# Substitutions in a nanobody directed at a LAGLIDADG domain-containing protein

The target is a Hyphomicrobium protein annotated as a homing endonuclease LAGLIDADG domain-containing protein, and the sequence used may be a single domain of it.

Target sequence: MTQQESLGAGLRGPFDLAADTIEEELVENCPGAYALGFIDNLGRFSITFVGSDGSDLKSILKQRIGTASQFKFRHFAQPQQAFEKECEMFHQFMPVGNFLHPARPAGTDWTCPRCRR

The binder is a nanobody (VHH) of 125 residues.

Starting sequence: QLQLQESGPGLVKPSETLSLTCTVSGGSLSDIRVSWGWIRQPPGKGLEWIGHIYSIRVAIYNPSLENRVTISVDTSKNQFSLKLSSVTAADTAVYYCARKEKKRIEGVKRLTFYRGQGTLVTVSS

Predicted complex (target, then binder):
């Protein structure tokens, strides 16, 4: 086990939010969900922002370089699973950086599994 | 008593830059556990997140707007601002500045969310 998993998160990580790490750990053109944050003074991953992408999580994480120290992530086979995981993390962690509930992607009828929104 | 007040022009011409300022009173922008951000609501539509700054240093933007948006902070005036470049009619909306904090109260994590009154910005020729 080369990484520390957060209890209840089901994500890989944390990893440094840097280009070489993202290239090594993520698969291109694959959906996924992620959490951004930092390691606090107790050694815990403190989540400040959550998100997902239904097409290419790797590309989205590259856009996030510089916005956090570390990240955790999980790939999914289906884009809807990534959206639903983002919703679950939003409710579970109450991240200060997410001002609004995740928006369903355009053209979908997907709903949040926690609040049905 | 924390108050957030949006200010700026209510009318912006297409292709120009929308510029808004949020003046914070009764609290400090230097609070390191707080996110400050902008959201908007186009007429007849739902709320849309524009972006935020965490700990007055790190900006994160909505990917659909990222190449046109800047949020900045002026701690000396206790203000933060929004600039949205190259506007079109689709950018007509009520714009709100907002503050979010996760705080432990009596051992329980609580979210506090505070929003200004909002200001209508119309993009029109």
């Amino acid at each position: 086990m080369t990484q520390q998993e957060s209890l209840g998160a089901g994500l890989r990580g944390p990893f440094d939010l840097a280009a070489d790490t993202i290239e090594e750990e993520l698969v291109e053109n694959c959906p996924g969900a992620y959490a951004l944050g930092f390691i606090d003074n107790l050694g815990r991953f403190s989540i400040t922002f959550v998100g997902s992408d239904g097409s290419d999580l790797k590309s989205i994480l590259k856009q996030r370089i510089g916005t956090a120290s570390q990240f955790k992530f999980r790939h999914f086979a289906q884009p809807q699973q990534a959206f639903e995981k983002e919703c679950e993390m939003f409710h579970q962690f109450m991240p200060v950086g997410n001002f609004l509930h995740p928006a369903r992607p355009a053209g979908t009828d997907w709903t949040c599994p926690r609040c049905r929104r | 008593q924390l108050q957030l007040q949006e200010s700026g022009p209510g009318l912006v011409k297409p292709s120009e830059t929308l510029s808004l300022t949020c003046t914070v009173s009764g609290g400090s922008l230097s609070d390191i556990r707080v996110s400050w951000g902008w959201i908007r609501q186009p007429p007849g539509k739902g709320l849309e997140w524009i972006g935020h700054i965490y700990s007055i240093r790190v900006a994160i933007y909505n990917p659909s707007l990222e190449n046109r948006v800047t949020i900045s902070v002026d701690t000396s005036k206790n203000q933060f601002s929004l600039k949205l470049s190259s506007v079109t009619a689709a950018d007509t909306a009520v714009y709100y500045c907002a503050r979010k904090e996760k705080k432990r109260i009596e051992g329980v994590k609580r979210l506090t969310f505070y929003r200004g009154q909002g200001t209508l910005v119309t993009v029109s020729s």

The site on the target comprises strand residues such as Phe38, Thr48 and Phe49, a largely helix-and-loop stretch from Ile60 to Ser69, and a loop running from the helical Phe93 to Leu100. Numbering is sequential along each chain and follows no antibody scheme. All structures and changes in binding described here are predictions, not measurements. The starting design cannot be placed on the target with confidence.

Step 1. K100W puts tryptophan in place of a CDR3 lysine whose contacts are unknown. The resulting complex is predicted to be looser than that of the starting design. The variant cannot be placed reliably either, so no contact explains the loss, and Lys100 stays.

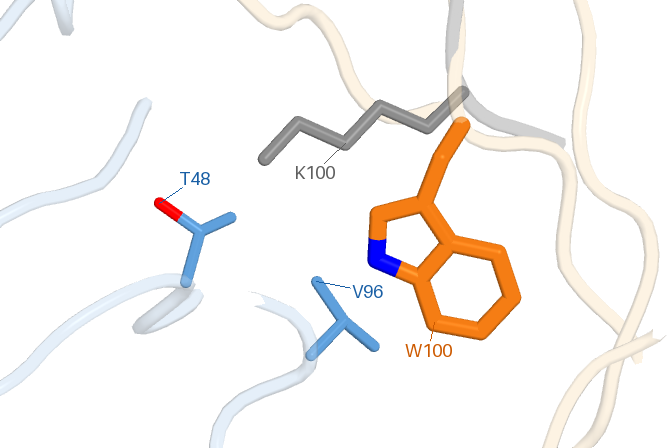
K100W near target Thr48 and Val96, with the old binder laid onto the new pose, the old side chain in gray, the new one in orange and target residues in blue. Dashes in these pictures mark polar contacts in a single prediction; only those that persist from model to model count as bonds in the text.

Step 2. Y54W enlarges an aromatic residue in CDR2, again with no assigned partners. Predicted recognition of the target is about equal to that of the starting design. The pose remains uncertain, and the tyrosine is retained.

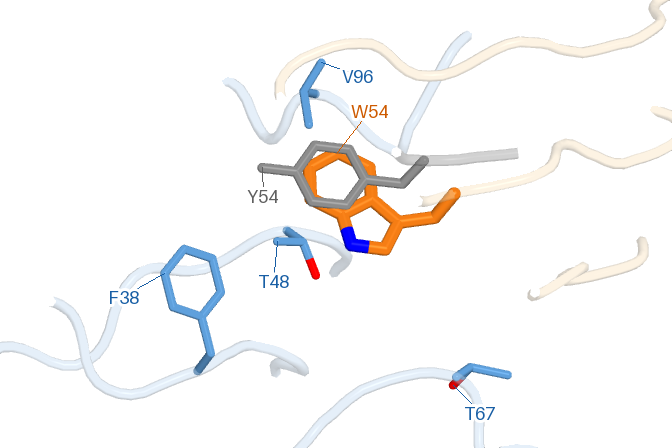
Y54W with target Phe38, Thr48, Thr67 and Val96.

Step 3. I60V trims one carbon from a hydrophobic CDR2 side chain whose contacts are unresolved. Against the starting design, the variant loses on predicted affinity and is dropped. Side-chain reach may matter here, although there is no dependable pose to show it.

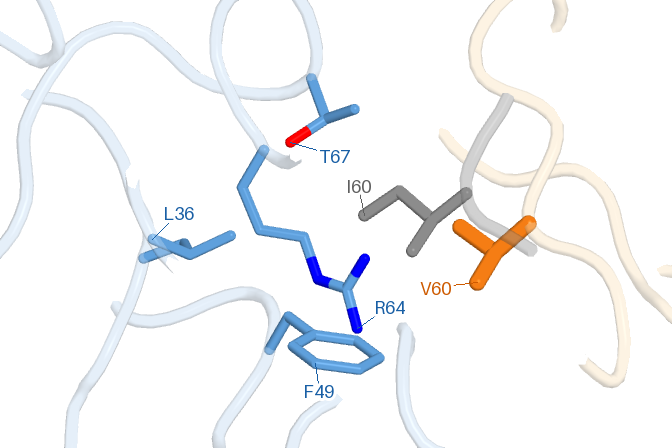
I60V with target Leu36, Phe49, Arg64 and Thr67.

Step 4. A98F replaces a methyl side chain at the base of CDR3 with an aromatic one. The computed effect on binding is unfavorable, and Ala98 stays. The ring may be too bulky, but neither design has a reliable interface to inspect.

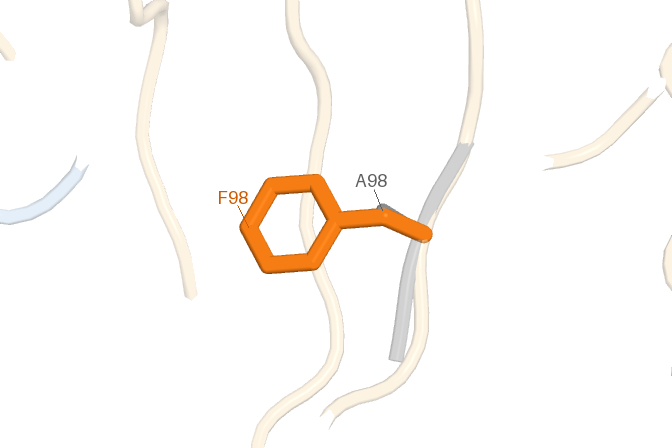
A98F, with the old binder laid onto the new pose and no target residue close enough to draw.

Step 5. S35M+G37L+L111Y enlarges two CDR1 residues and one in CDR3, none with known contacts. The modelled complex is likely looser than with the starting design, and the set is discarded. The pose is still undefined, and the loss cannot be assigned to any one substitution.

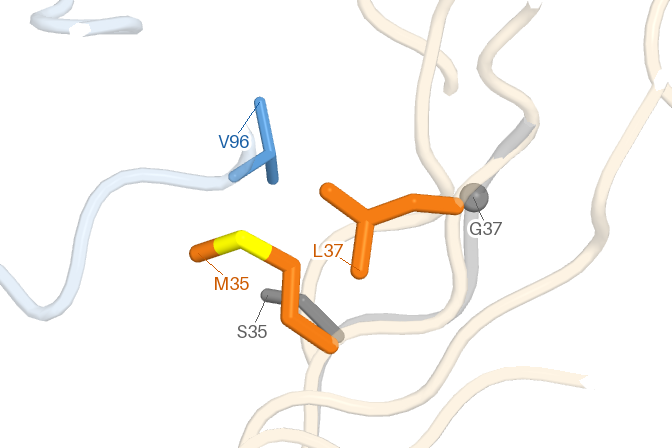
S35M and G37L near target Val96, with the old binder laid onto the new pose.

Step 6. V58L lengthens a CDR2 side chain while keeping it aliphatic. Recognition of the target is expected to be much the same as in the starting design. No clear binding mode emerges, and the substitution is not kept.

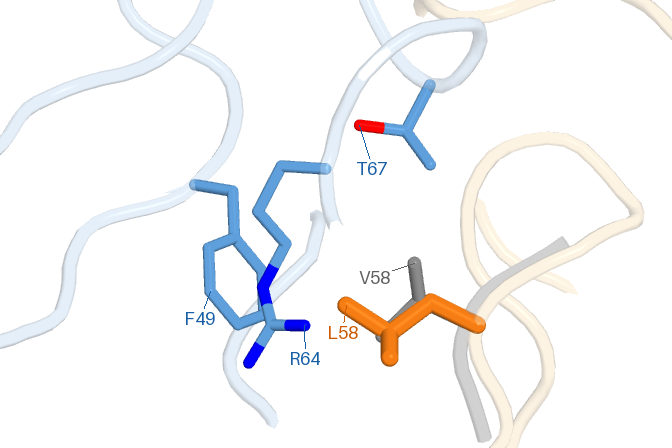
V58L near target Phe49, Arg64 and Thr67, with the old binder laid onto the new pose.

Step 7. G37T gives the CDR1 glycine a branched side chain. The variant loses to the starting design on computed affinity, so Gly37 remains. Contacts are again indeterminate, though glycine often occupies places with little room for anything larger.

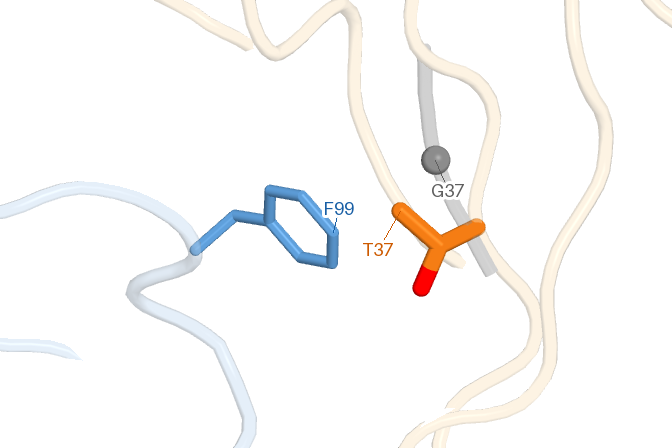
G37T with target Phe99.

Step 8. A98Y places a phenol ring at the base of CDR3. The predicted effect is unfavorable, and the starting design stands. No trustworthy pose is available, but the parallel with A98F suggests that size is the difficulty.

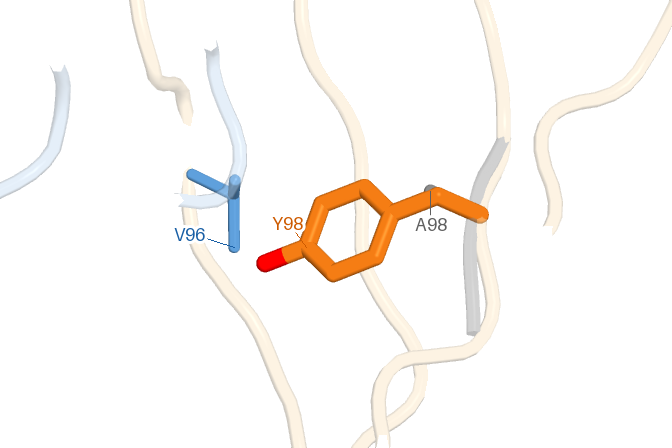
A98Y near target Val96, with the old binder laid onto the new pose.

Step 9. V58R exchanges the CDR2 valine, still without assigned contacts, for a long, positively charged residue. The complex is predicted to be far tighter than with the starting design, and this variant becomes the best design so far. The binder now has a well-defined pose. Its Arg58 hydrogen-bonds to the backbone of target Gln63 and Ile65, forms a main-chain hydrogen bond with Gly66, and lies against Gly66 and Thr67. Since leucine makes no difference, the gain probably reflects a polar side chain meeting exposed target backbone.

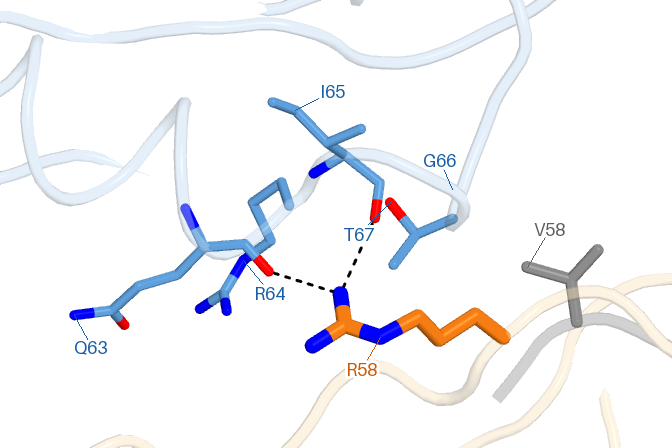
V58R with target Gln63, Arg64, Ile65, Gly66 and Thr67.

Step 10. I60M alters the CDR2 residue that now rests against target Phe49, Arg64 and Thr67. Predicted recognition improves over the best design so far, and Met60 is carried forward. Methionine touches the same residues. Elsewhere, the backbone of binder Tyr61 gains a hydrogen bond to target Arg64, and binder Lys100 gains one to the backbone of Pro95. Binder Glu66 loses its salt bridge with Arg64, and binder Arg58 leaves Thr67. Taken with I60V, this suggests that a longer, flexible hydrophobic chain fits this surface better than a short, branched one.

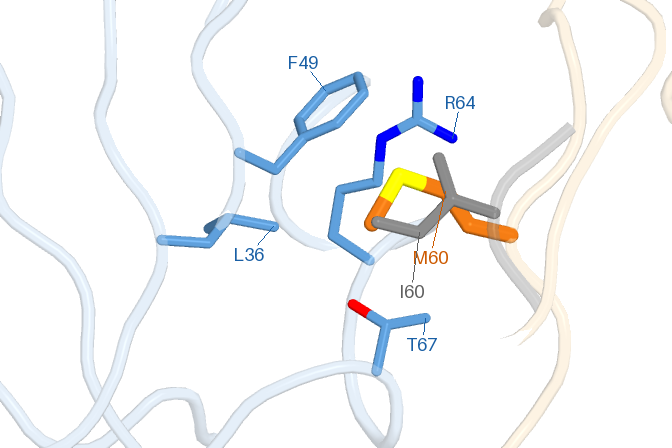
I60M with target Leu36, Phe49, Arg64 and Thr67.

Step 11. K102I removes a CDR3 lysine that hydrogen-bonds to the backbone of target Phe93 and Met94 and contacts Val96. Against the best design so far, the variant roughly ties on predicted affinity and is not adopted. Ile102 lies against target Met94, Pro95 and Val96, while binder Lys109 picks up a hydrogen bond to the Phe93 backbone. These contacts may offset the lost bonds.

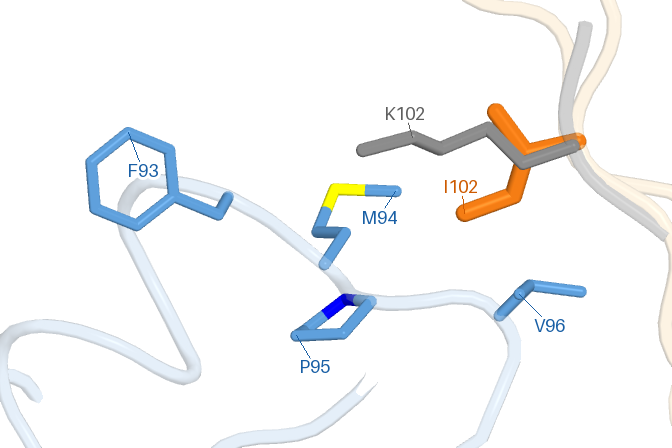
K102I with target Phe93, Met94, Pro95 and Val96.

Step 12. R33Y+G37R+F113Y changes CDR1 and CDR3 together. Binder Arg33 only grazes target Val96, Gly37 only grazes Phe99, and Phe113 packs against Phe99. The computed effect is strongly unfavorable, and the set is rejected. The binder no longer has a reliable pose. An arginine crowding target Phe99 is a plausible cause, in line with the other losses involving position 37, but this step does not isolate it.

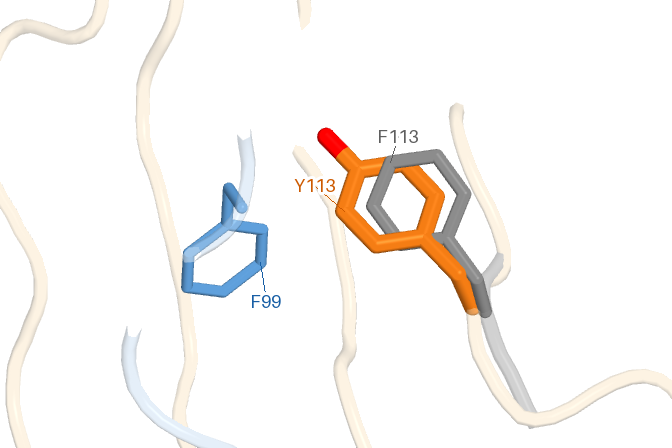
F113Y near target Phe99, with the variant laid onto the earlier design's pose.

Step 13. R33Y+W36N+K102A also spans CDR1 and CDR3. Binder Arg33 and Trp36 make marginal contact with target Val96 and Phe99, respectively, while Lys102 bonds to the Phe93 and Met94 backbone and touches Val96. The modelled complex is likely tighter than with the best design so far, and all three substitutions are carried forward. Tyr33 packs against target Phe38, Asn36 remains marginal, and Ala102 keeps only the Val96 contact. Binder Tyr54 also reaches Phe38, Ile39 reaches Phe99, and Lys109 bonds to the Phe93 backbone, while Ser35 stops packing against Val96. Aromatic packing around target Phe38 may contribute, although no single substitution can be credited.

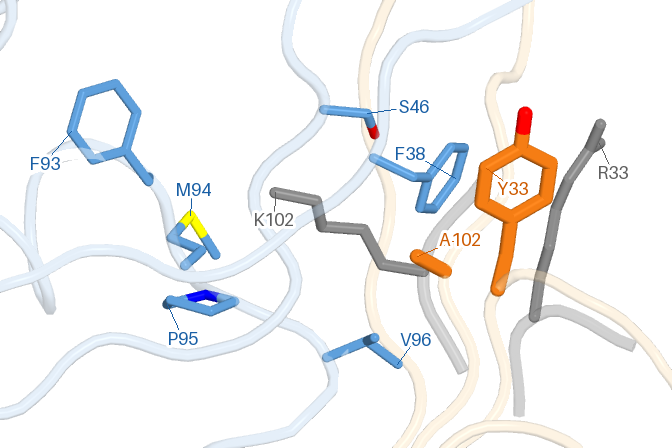
K102A and R33Y with target Phe38, Ser46 and Phe93 to Val96.

Step 14. S35V replaces a CDR1 serine that hydrogen-bonds to the backbone of target Val96 and touches Phe99. Predicted recognition is about equal to that of the best design so far, so Ser35 stays. Val35 contacts target Val96, Gly97 and Phe99, and binder Leu111 reaches Val96, but the serine's hydrogen bond and that from binder Lys100 to Pro95 disappear. Added packing appears to balance the polar losses.

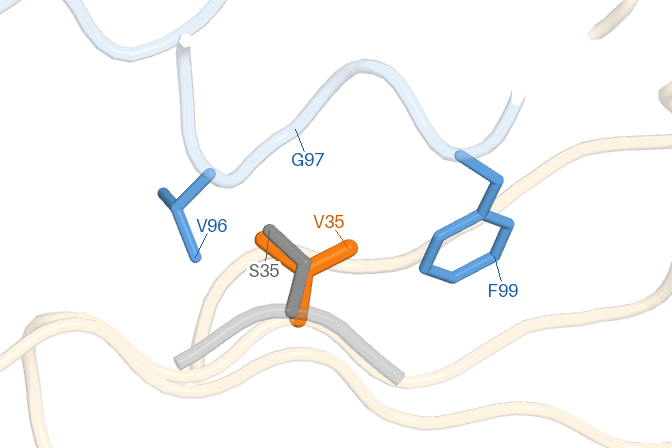
S35V with target Val96, Gly97 and Phe99.

Step 15. R57G deletes a CDR2 side chain that lies against target Ala68 and hydrogen-bonds to Ser69. The variant loses to the best design so far on predicted affinity, and Arg57 is retained. Gly57 merely brushes target Gly66. Binder Ser35 and Lys100 lose hydrogen bonds to Val96 and Pro95, and Tyr54 trades its Val96 packing for a bond to the Thr48 backbone. New packing by binder Ser35 and Trp49 apparently does not compensate. The arginine probably anchors this edge of the interface, and glycine may also loosen CDR2.

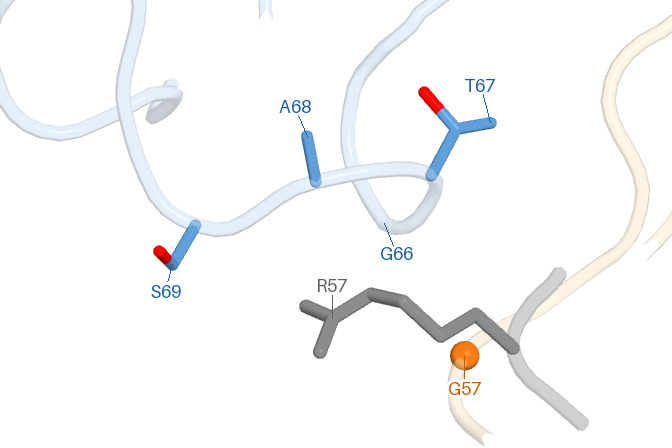
R57G with target Gly66, Thr67, Ala68 and Ser69.

Step 16. R58Q substitutes a neutral amide for the CDR2 arginine, which at this stage packs against target Gly66 and shares a main-chain hydrogen bond with it. Essentially no effect on binding is predicted, and Arg58 stays. Gln58 still touches Gly66 but hydrogen-bonds to the backbone of target Ile65 instead. The position therefore seems to suit a long polar side chain without requiring a charge.

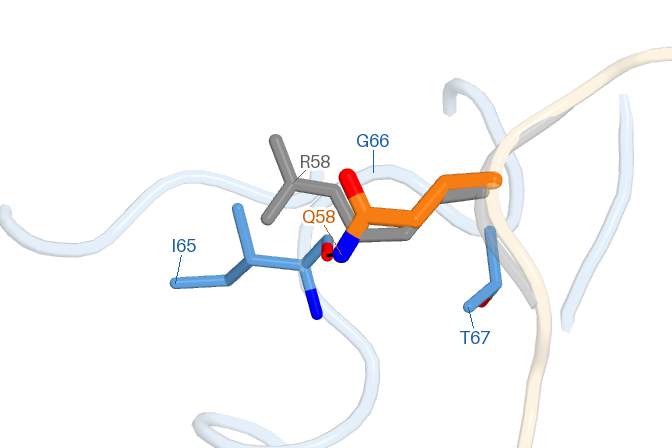
R58Q with target Ile65, Gly66 and Thr67.

Step 17. H52L+A98L+A102I introduces three branched hydrophobic residues. Binder His52, in CDR2, contacts target Phe49, Gly97 and Phe99 and hydrogen-bonds to the Gly97 backbone, while Ala98 touches Phe99 and Ala102 touches Val96. The complex is predicted to be far looser than with the best design so far, and the set is dropped. The new side chains keep the same packing partners, but the Gly97 bond is gone. Binder Ile39, Arg57 and Arg58 also lose interactions with target Phe99, Ser69 and Gly66, respectively, while Ser35 gains packing on Val96. Crowding by Leu98 would agree with A98F and A98Y, though the substitutions are not separated here.

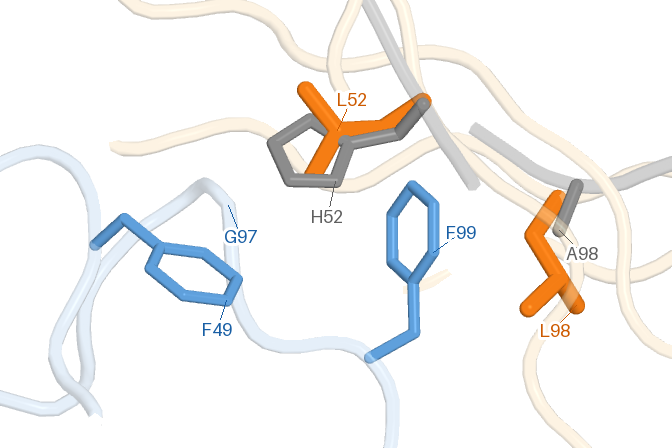
H52L and A98L with target Phe49, Gly97 and Phe99.

Step 18. H52V changes only the histidine that touches target Phe49, Gly97 and Phe99 and bonds to the Gly97 backbone. Predicted recognition roughly matches that of the best design so far, and His52 is kept. Valine preserves the packing without the hydrogen bond. Binder Met60 gains contact with target Leu36 and Lys109 with Met94, while Lys100 loses its bond to Pro95. The histidine's bond thus seems dispensable, and its loss alone is unlikely to explain step 17.

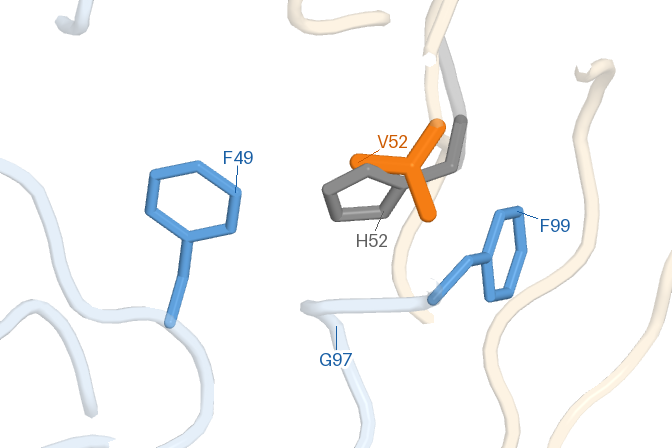
H52V with target Phe49, Gly97 and Phe99.

The best design overall is that of step 13, which carries R33Y+W36N+V58R+I60M+K102A. It is predicted to bind far better than the starting design, and its interface is modelled with confidence.

Final sequence: QLQLQESGPGLVKPSETLSLTCTVSGGSLSDIYVSNGWIRQPPGKGLEWIGHIYSIRRAMYNPSLENRVTISVDTSKNQFSLKLSSVTAADTAVYYCARKEAKRIEGVKRLTFYRGQGTLVTVSS

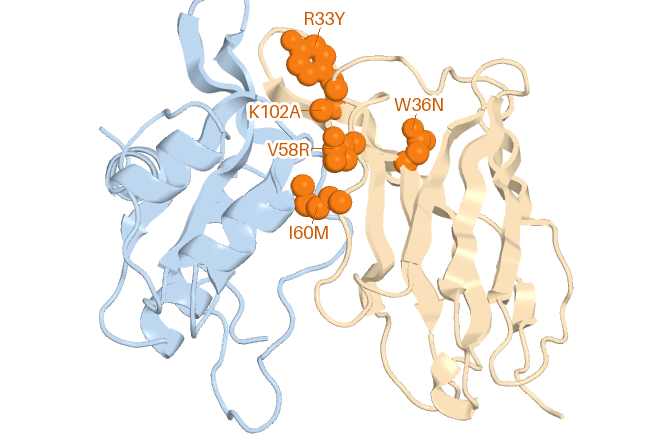
The whole final complex, with the target in pale blue, the binder in pale orange and the side chains that differ from the start as orange spheres.

The predictions favor a binder that hydrogen-bonds to the target's exposed loop backbone while covering its aromatic side chains. Along target Gln63 to Ser69, CDR2 provides the best-supported preferences: arginine rather than glycine at 57, a long polar residue such as arginine or glutamine at 58, and methionine at 60, which also meets target Phe49. Binder Tyr33 and Tyr54 cover target Phe38, although the evidence for Tyr33 comes from a combined substitution.

Target Phe99 is surrounded by binder Ser35, Ile39, His52, Ala98, Lys100 and Phe113, and the backbone from Phe93 to Asn98 takes hydrogen bonds from binder residues including Lys100 and Lys109. Here the predictions favor keeping glycine at 37, alanine at 98 and lysine at 100. Valine at 35 or 52 is tolerated without gain, as is isoleucine in place of lysine at 102, so extra hydrophobic contact is not in itself expected to tighten binding. The changes to avoid are added bulk at 37 or 98, tryptophan at 100, a shorter side chain at 60, and removal of the side chain at 57.